# Nanobody variants against a putative pterin-4-alpha-carbinolamine dehydratase

A tryptophan flanked by a glutamate and a phenylalanine is the most distinctive residue of this site on the target, a putative pterin-4-alpha-carbinolamine dehydratase. The site spans several strands, a loop and the end of a helix.

Target sequence: MSDKLSDTARKTTLEPLLENGWSMVEGRDAIHKEFKFGDFTEAFGFMTRAAIWAEKWNHHPEWFNVYNKVQITLTTHDVDGLSSLDVKLARKFDGLVG

The binder is a 123-residue nanobody (VHH), whose starting form has no reliably predicted position on the target.

Starting sequence: EVQLVESGGGLVQPGGSLRLSCAASGFTFSGYEMSWVRQAPGKGLEWVAVINSNGGNIDYVDSVKGRFTISRDNAKKSLYLQMNSLRAEDTAVYYCARTGIQLGGDKYTISVRGQGTLVTVSS

Folding the sequences together gives this model.
């Protein structure tokens, strides 16, 4: 079940992510965060762990990696915007670095 | 409606300092990455600095690293640029903008929202 986030869900579930370093993307209903690590191995390890959850939940990020940086954008194309799956993955990814 | 109003520009001697401010309204300021961009006379727009929603990630164009500092105050819906050790090449109109990000790089797409503030660095 992946519906576009309601206004209430945006206030209760999305706003905390924005306070924790996620940002709205200009021109898209999507969120973005850049994760920085100590070196490439740490960045790649994070991506590997993140990929396990993305596959488990069948919801995959748009992402880019160079050296110790991982840029992640989350959105749900089926609803042309943010869904609860985006929030769920964003929270999981934040947890993998903490 | 979205509004961004820049201020703090002026005439300054080389080596001097200025602090630019940007007042934001009409959108959830704390949810967006913000940038300063500049346009020198006869030139195109140049991205100068970007800051993410909570201030945790900051980046600069190489030519200003170590001299300029971007910051934000989400409670005041304000963006700032502290410019130190100013050079003649920094002469430009400076604009506050919401940042557009293209995946796969550092290149930013930017909407210029205000009329800008002129910074002139001259002896």
């Amino acid at each position: 079940m992946s519906d576009k986030l309601s206004d209430t869900a945006r206030k209760t579930t999305l706003e905390p992510l924005l306070e924790n370093g996620w940002s709205m993307v200009e021109g898209r209903d999507a969120i973005h965060k850049e994760f920085k690590f100590g070196d490439f191995t740490e960045a790649f390890g994070f991506m590997t762990r993140a990929a396990i959850w993305a596959e488990k939940w069948n919801h995959h990020p748009e992402w880019f990696n160079v050296y110790n940086k991982v840029q992640i954008t989350l959105t749900t194309h089926d609803v042309d915007g943010l869904s609860s799956l985006d929030v769920k993955l964003a929270r999981k990814f934040d947890g993998l670095v903490g | 409606e979205v509004q961004l109003v820049e201020s703090g520009g002026g005439l300054v001697q080389p080596g001097g300092s200025l602090r630019l401010s940007c007042a934001a309204s009409g959108f959830t300021f704390s949810g967006y990455e913000m940038s300063w961009v500049r346009q020198a006379p006869g030139k195109g727009l140049e991205w100068v600095a970007v800051i993410n929603s909570n201030g945790g990630n900051i980046d600069y164009v190489d030519s200003v690293k170590g001299r300029f500092t971007i910051s934000r105050d989400n409670a005041k819906k304000s963006l700032y640029l502290q410019m130190n050790s100013l050079r003649a090449e920094d002469t430009a109109v400076y604009y506050c903008a919401r940042t557009g990000i293209q995946l796969g790089g550092d290149k930013y797409t930017i909407s210029v929202r205000g009329q800008g503030t002129l910074v002139t660095v001259s002896s």

Every structure and outcome here is computed rather than measured, with effects on binding inferred from modelled complexes and how their interfaces score. Each variant is built from and compared with the working design, the best one up to that point. Residues are numbered sequentially along each chain, not by an antibody scheme.

## E33Y/K107R

With E33Y in CDR1 and K107R in CDR3, the nanobody is predicted to bind far more tightly than the start. It now takes a defined pose, with its Y33 against target S23, while its R107 has no consistent partner. Replacing a carboxylate with an aromatic ring plausibly suits this glutamate-rich site, but the effects of the two edits cannot be separated. Both enter the working design.

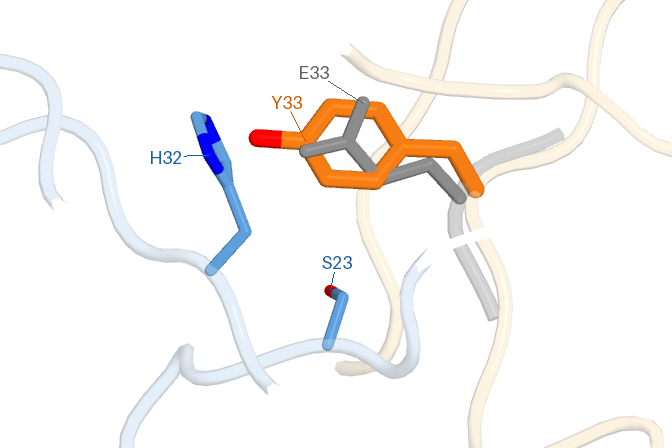
E33Y near target S23 and H32, with the old side chain in gray, the new one in orange and target residues in blue. The close-ups each come from a single predicted structure, whose polar contacts are dashed; the discussion ignores those that don't recur across predictions.

## I101R

The CDR3 edit I101R is far inferior by the score. Isoleucine rests against target H32, whereas the arginine variant cannot be placed reliably. A long, charged side chain probably fits poorly where a compact hydrophobic one meets the histidine, and I101 stays.

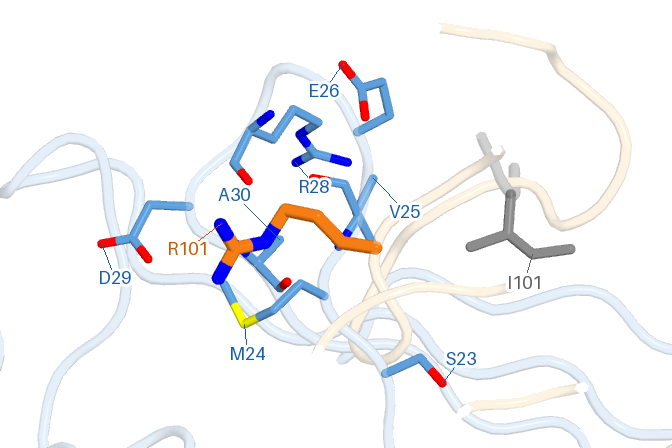
I101R laid onto the working design's pose, with target residues including S23, M24, V25 and E26.

## L103Y

L103Y, also in CDR3, is predicted to bind much more weakly and is dropped. The leucine nestles among target strand residues E62, W63, F64, Q71, I72 and T73. With tyrosine, no dependable complex emerges, which suggests that this patch has no room for a larger, rigid ring.

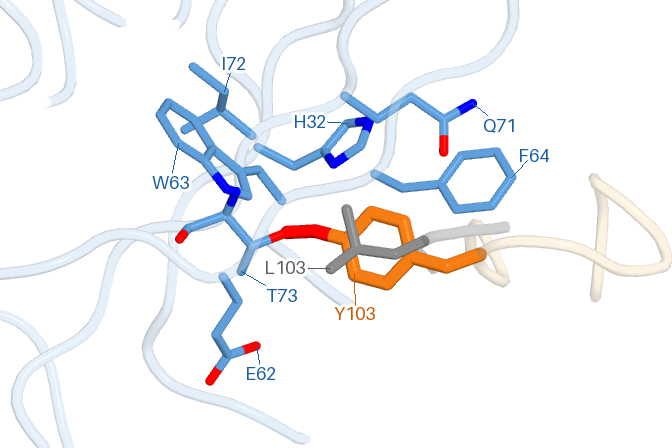
L103Y among target H32, E62, W63, F64, Q71, I72 and T73.

## S111D

Placing aspartate late in CDR3, S111D, makes the design far inferior by the score. The serine touches target E26 and hydrogen-bonds to it, while the variant has no settled pose. Aspartate would bring a negative charge up to the glutamate, so repulsion is the likely cause. The edit is not kept.

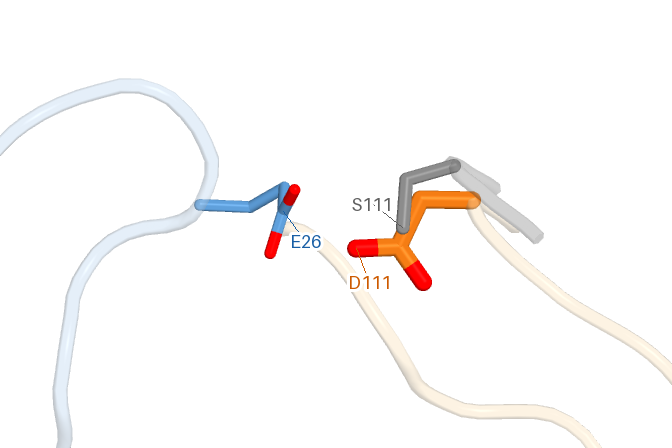
S111D beside target E26.

## L103H

The L103H variant is predicted to bind far more weakly, so leucine remains. Its fit against the strands around target W63 and F64 gives way to an uncertain placement. Histidine is flat and polar, and may be costly to bury where an aliphatic side chain sits comfortably.

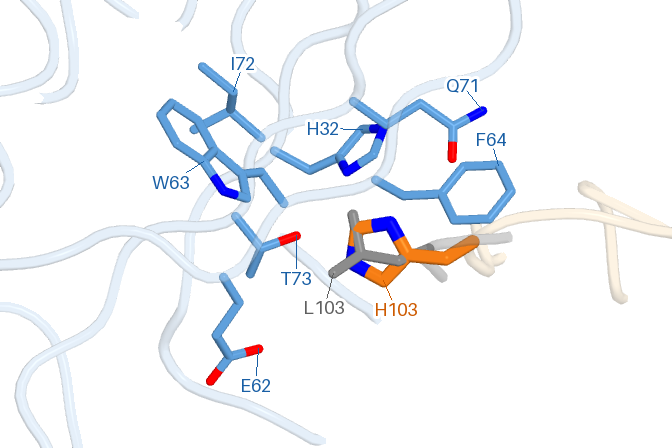
L103H with nearby target residues, including W63, F64 and I72.

## S53Y

In CDR2, S53Y is markedly inferior by the score and is set aside. The serine hydrogen-bonds to the backbone of target L18 and W22, and to S23, which it also lies against. The tyrosine variant has no trustworthy pose. Tyrosine keeps a hydroxyl, but presumably holds it too far out to make these bonds while its ring crowds the loop.

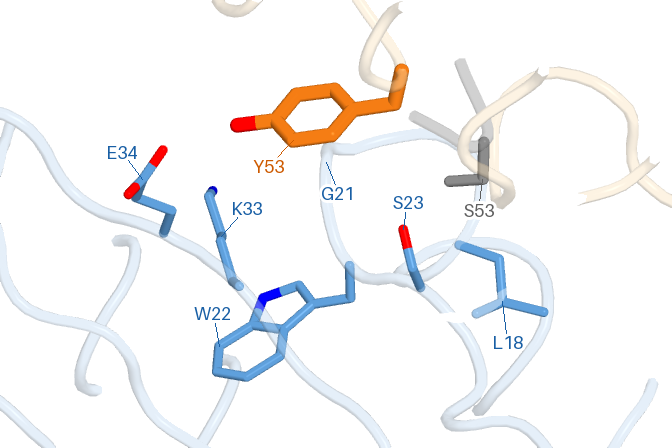
S53Y with target L18, G21, W22, S23, K33 and E34.

## I101M

With I101M, the design is predicted to bind more weakly. Methionine still meets target H32, as isoleucine does, but elsewhere binder N54 loses its hydrogen bond to the backbone of target E19. The branched isoleucine may brace the interface better than a flexible chain, although the local contact does not show why. The working design keeps I101.

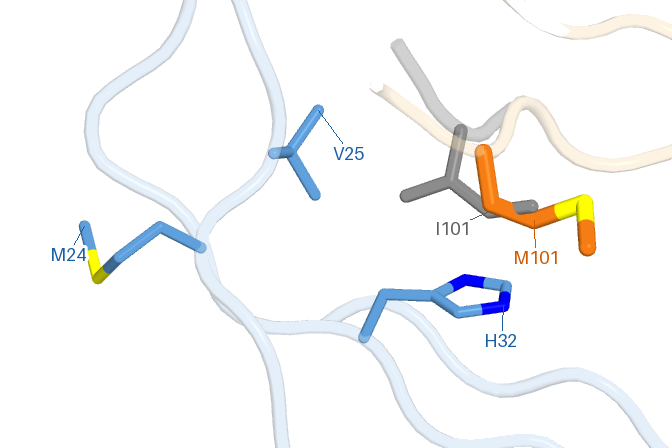
I101M next to target M24, V25 and H32.

## Y32H/N54R

Combining Y32H in CDR1 with N54R in CDR2 gives a variant far inferior by the score. In the working design, binder Y32 leans on target M24 and binder N54 hydrogen-bonds to the backbone of target E19. After the edits, the pose is unresolved. Poorer cover of the methionine or loss of the short amide could each be responsible, and neither edit is carried forward.

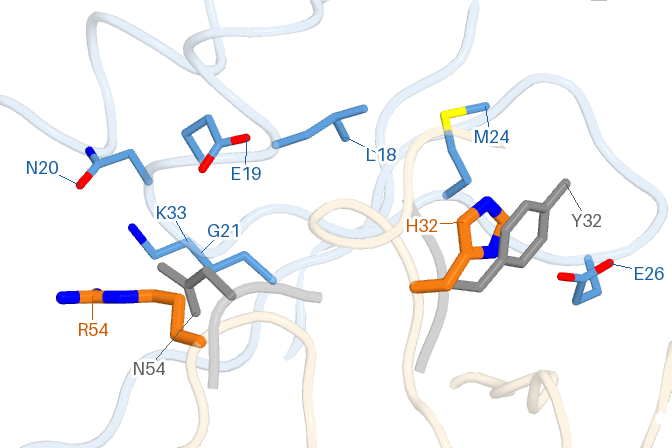
Y32H/N54R with target residues including E19, G21, M24 and E26.

## Y32K

Y32K on its own is predicted to bind much more weakly, and tyrosine is retained. Its contact with target M24 has no clear counterpart, because the lysine variant lacks a reliable pose. Methionine often packs well against aromatic rings, and a positive charge seems a poor substitute even on this acidic surface.

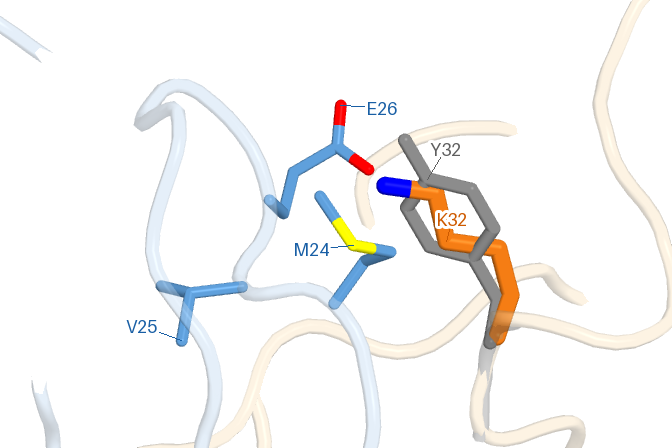
Y32K laid onto the working design's pose, beside target M24, V25 and E26.

## G104Y

By the score, the CDR3 edit G104Y is far inferior and is discarded. Glycine hydrogen-bonds through its backbone to target Q71, but with tyrosine the nanobody's position is uncertain. The loop may need glycine's conformational freedom, or simply its small size, to bring the backbone this close.

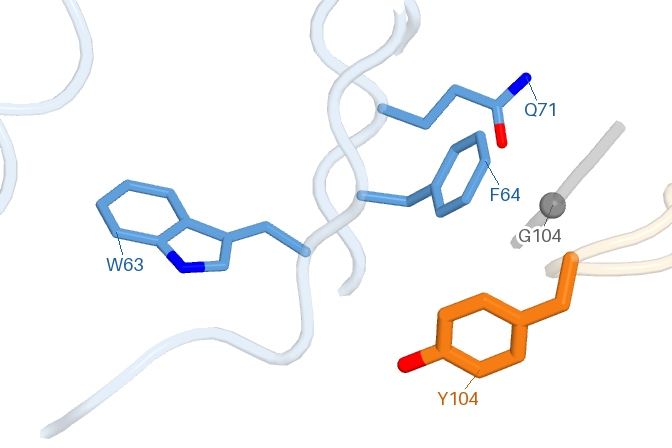
G104Y near target W63, F64 and Q71.

## L103Y/R107K

L103Y/R107K, which pairs tyrosine at 103 with the starting lysine at 107, is predicted to bind far more weakly. Beforehand, binder L103 occupies the patch around target W63 and binder R107 makes no lasting contact. Afterwards there is no convincing pose. L103Y alone has the same effect, so this says little about lysine versus arginine. Neither edit is kept.

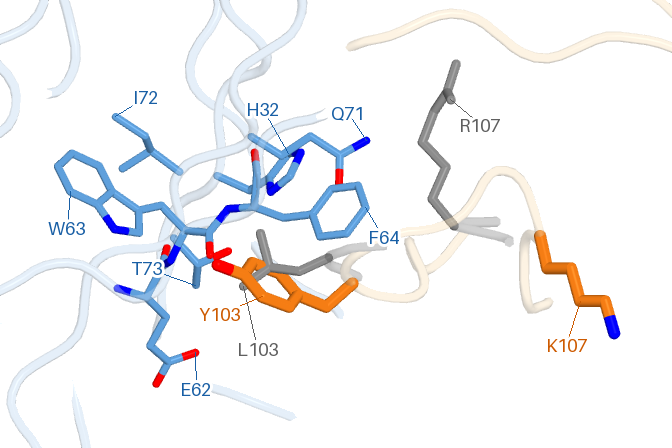
L103Y/R107K with target residues including H32, W63, F64 and Q71.

## L103G

Removing the side chain with L103G leaves the design far inferior by the score. Leucine's packing around target W63, F64 and I72 is no longer available, and the complex is poorly defined. Avoiding bulk does not seem to be enough, as the patch appears to need filling. L103 stays.

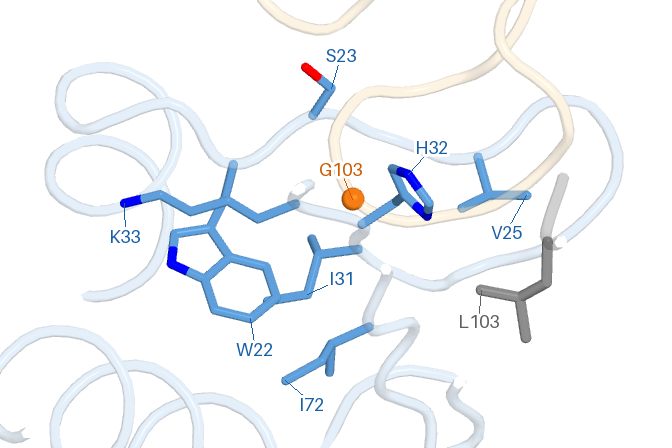
L103G laid onto the working design's pose, with target residues including W22, H32 and I72.

## S111E

With S111E in CDR3, the nanobody is predicted to bind much more weakly, and the edit is left out. Serine hydrogen-bonds to target E26, whereas the glutamate variant cannot be positioned with any certainty. Both acidic side chains fare poorly here despite their different lengths, which points to repulsion from the target's carboxylate, though added bulk may also contribute.

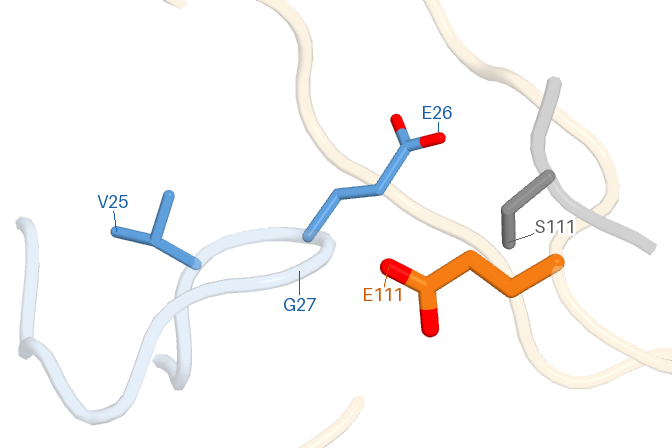
S111E beside target V25, E26 and G27.

## S30L

The CDR1 edit S30L is predicted to bind more tightly and joins the working design. Serine has no persistent contact here, whereas leucine reaches L18 and E19 on the target helix. The gain probably comes from new nonpolar packing against the target's leucine and the aliphatic part of its glutamate.

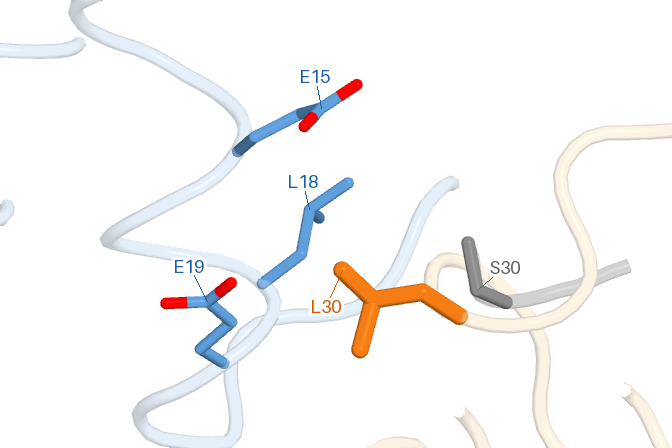
S30L beside target E15, L18 and E19.

## L30S/L103F

L30S/L103F, which returns serine to CDR1 and puts phenylalanine in CDR3, is far inferior by the score. In the working design, binder L30 lies against target L18 and E19, and binder L103 fills the patch around target W63. The variant has no clear placement. Since earlier designs hold a defined pose with S30, phenylalanine is the likelier cause, suggesting that even a nonpolar ring has an unsuitable size or shape for position 103. Both leucines stay.

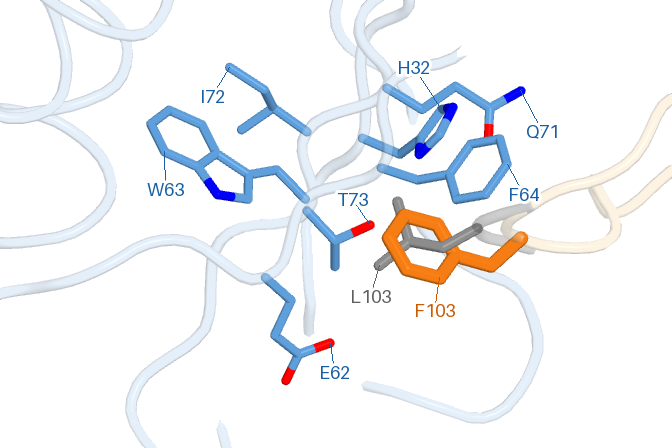
L103F among target H32, E62, W63, F64, Q71, I72 and T73.

## S111A

S111A in CDR3 is superior by the score and is carried into the working design. Alanine gives up serine's hydrogen bond to target E26 but still touches that residue. Elsewhere in the loop, binder R107 gains a hydrogen bond to target H32 and settles against target E34 with a salt bridge, while binder L103 loses contact with target T73. The hydroxyl thus seems dispensable, and a small, neutral side chain may let CDR3 shift enough for the arginine to engage.

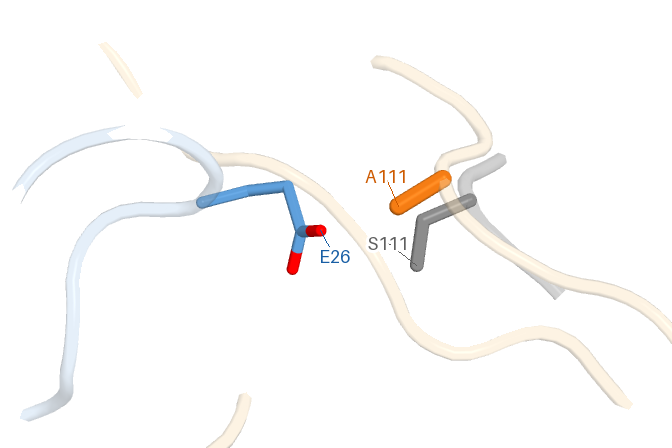
S111A beside target E26.

## Y33F

The CDR1 variant Y33F is predicted to bind more weakly, so tyrosine is kept. Either ring rests against target S23, and the differences lie elsewhere. Binder R107 loses its hydrogen bond to target H32, along with its packing and salt bridge with target E34. Added contacts from binder S53 to target S23 and from binder L103 to target T73 apparently do not compensate. The tyrosine hydroxyl may help to hold the loops in place, though its direct contacts do not explain how.

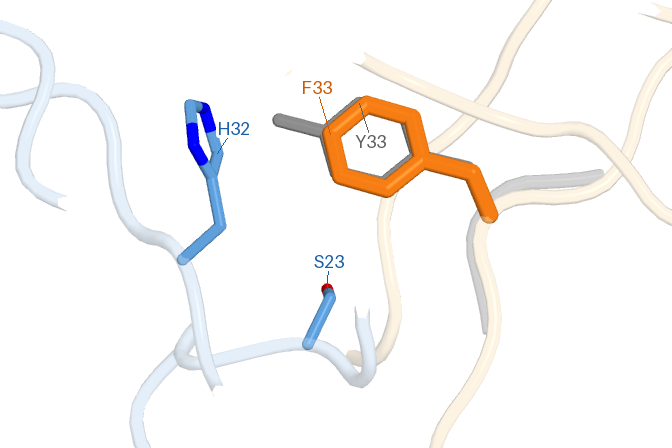
Y33F near target S23 and H32.

## E33Y/K107R/S30L/S111A

The best design overall carries E33Y/K107R/S30L/S111A. It is predicted to bind far more tightly than the start, through a confidently modelled interface that involves all three CDRs.

Final sequence: EVQLVESGGGLVQPGGSLRLSCAASGFTFLGYYMSWVRQAPGKGLEWVAVINSNGGNIDYVDSVKGRFTISRDNAKKSLYLQMNSLRAEDTAVYYCARTGIQLGGDRYTIAVRGQGTLVTVSS

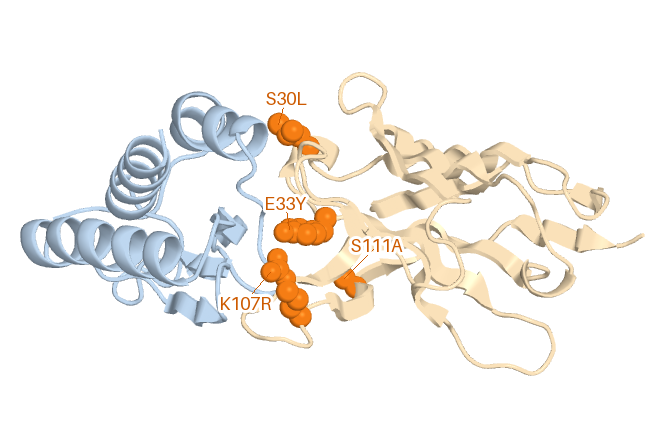
The whole final complex, with the target in pale blue, the binder in pale orange and the side chains of E33Y/K107R/S30L/S111A as orange spheres.

## What this target wants from a binder

On the target's strands, the predictions favor branched aliphatic side chains from CDR3. Binder L103 fills the patch around target W63, F64 and I72, and binder I101 covers target V25 and H32. Glycine at 104 brings the binder's backbone up to target Q71, and arginine at 107 reaches target H32 and E34.

Along the target's loop and helix, the models favor tyrosines at binder positions 32 and 33, against target M24 and S23, and leucine at 30, against target L18 and E19. In CDR2, the short polar side chains of S53 and N54 hydrogen-bond to the target's backbone. Target E26 is best met by a small, neutral residue at 111, with alanine ahead of serine. Two binder residues that no variant tests also take part: R98 forms a salt bridge with target E26, and G31 shares a backbone hydrogen bond with target M24.

The predictions argue against rings or glycine at binder position 103, acidic residues at 111, bulky aromatics at 53 or 104, long flexible chains at 101, lysine at 32 and loss of the hydroxyl at 33. Although the site is rich in glutamate, they favor positive charge where it can pair with a carboxylate, and disfavor it where it replaces a side chain that provides hydrophobic packing.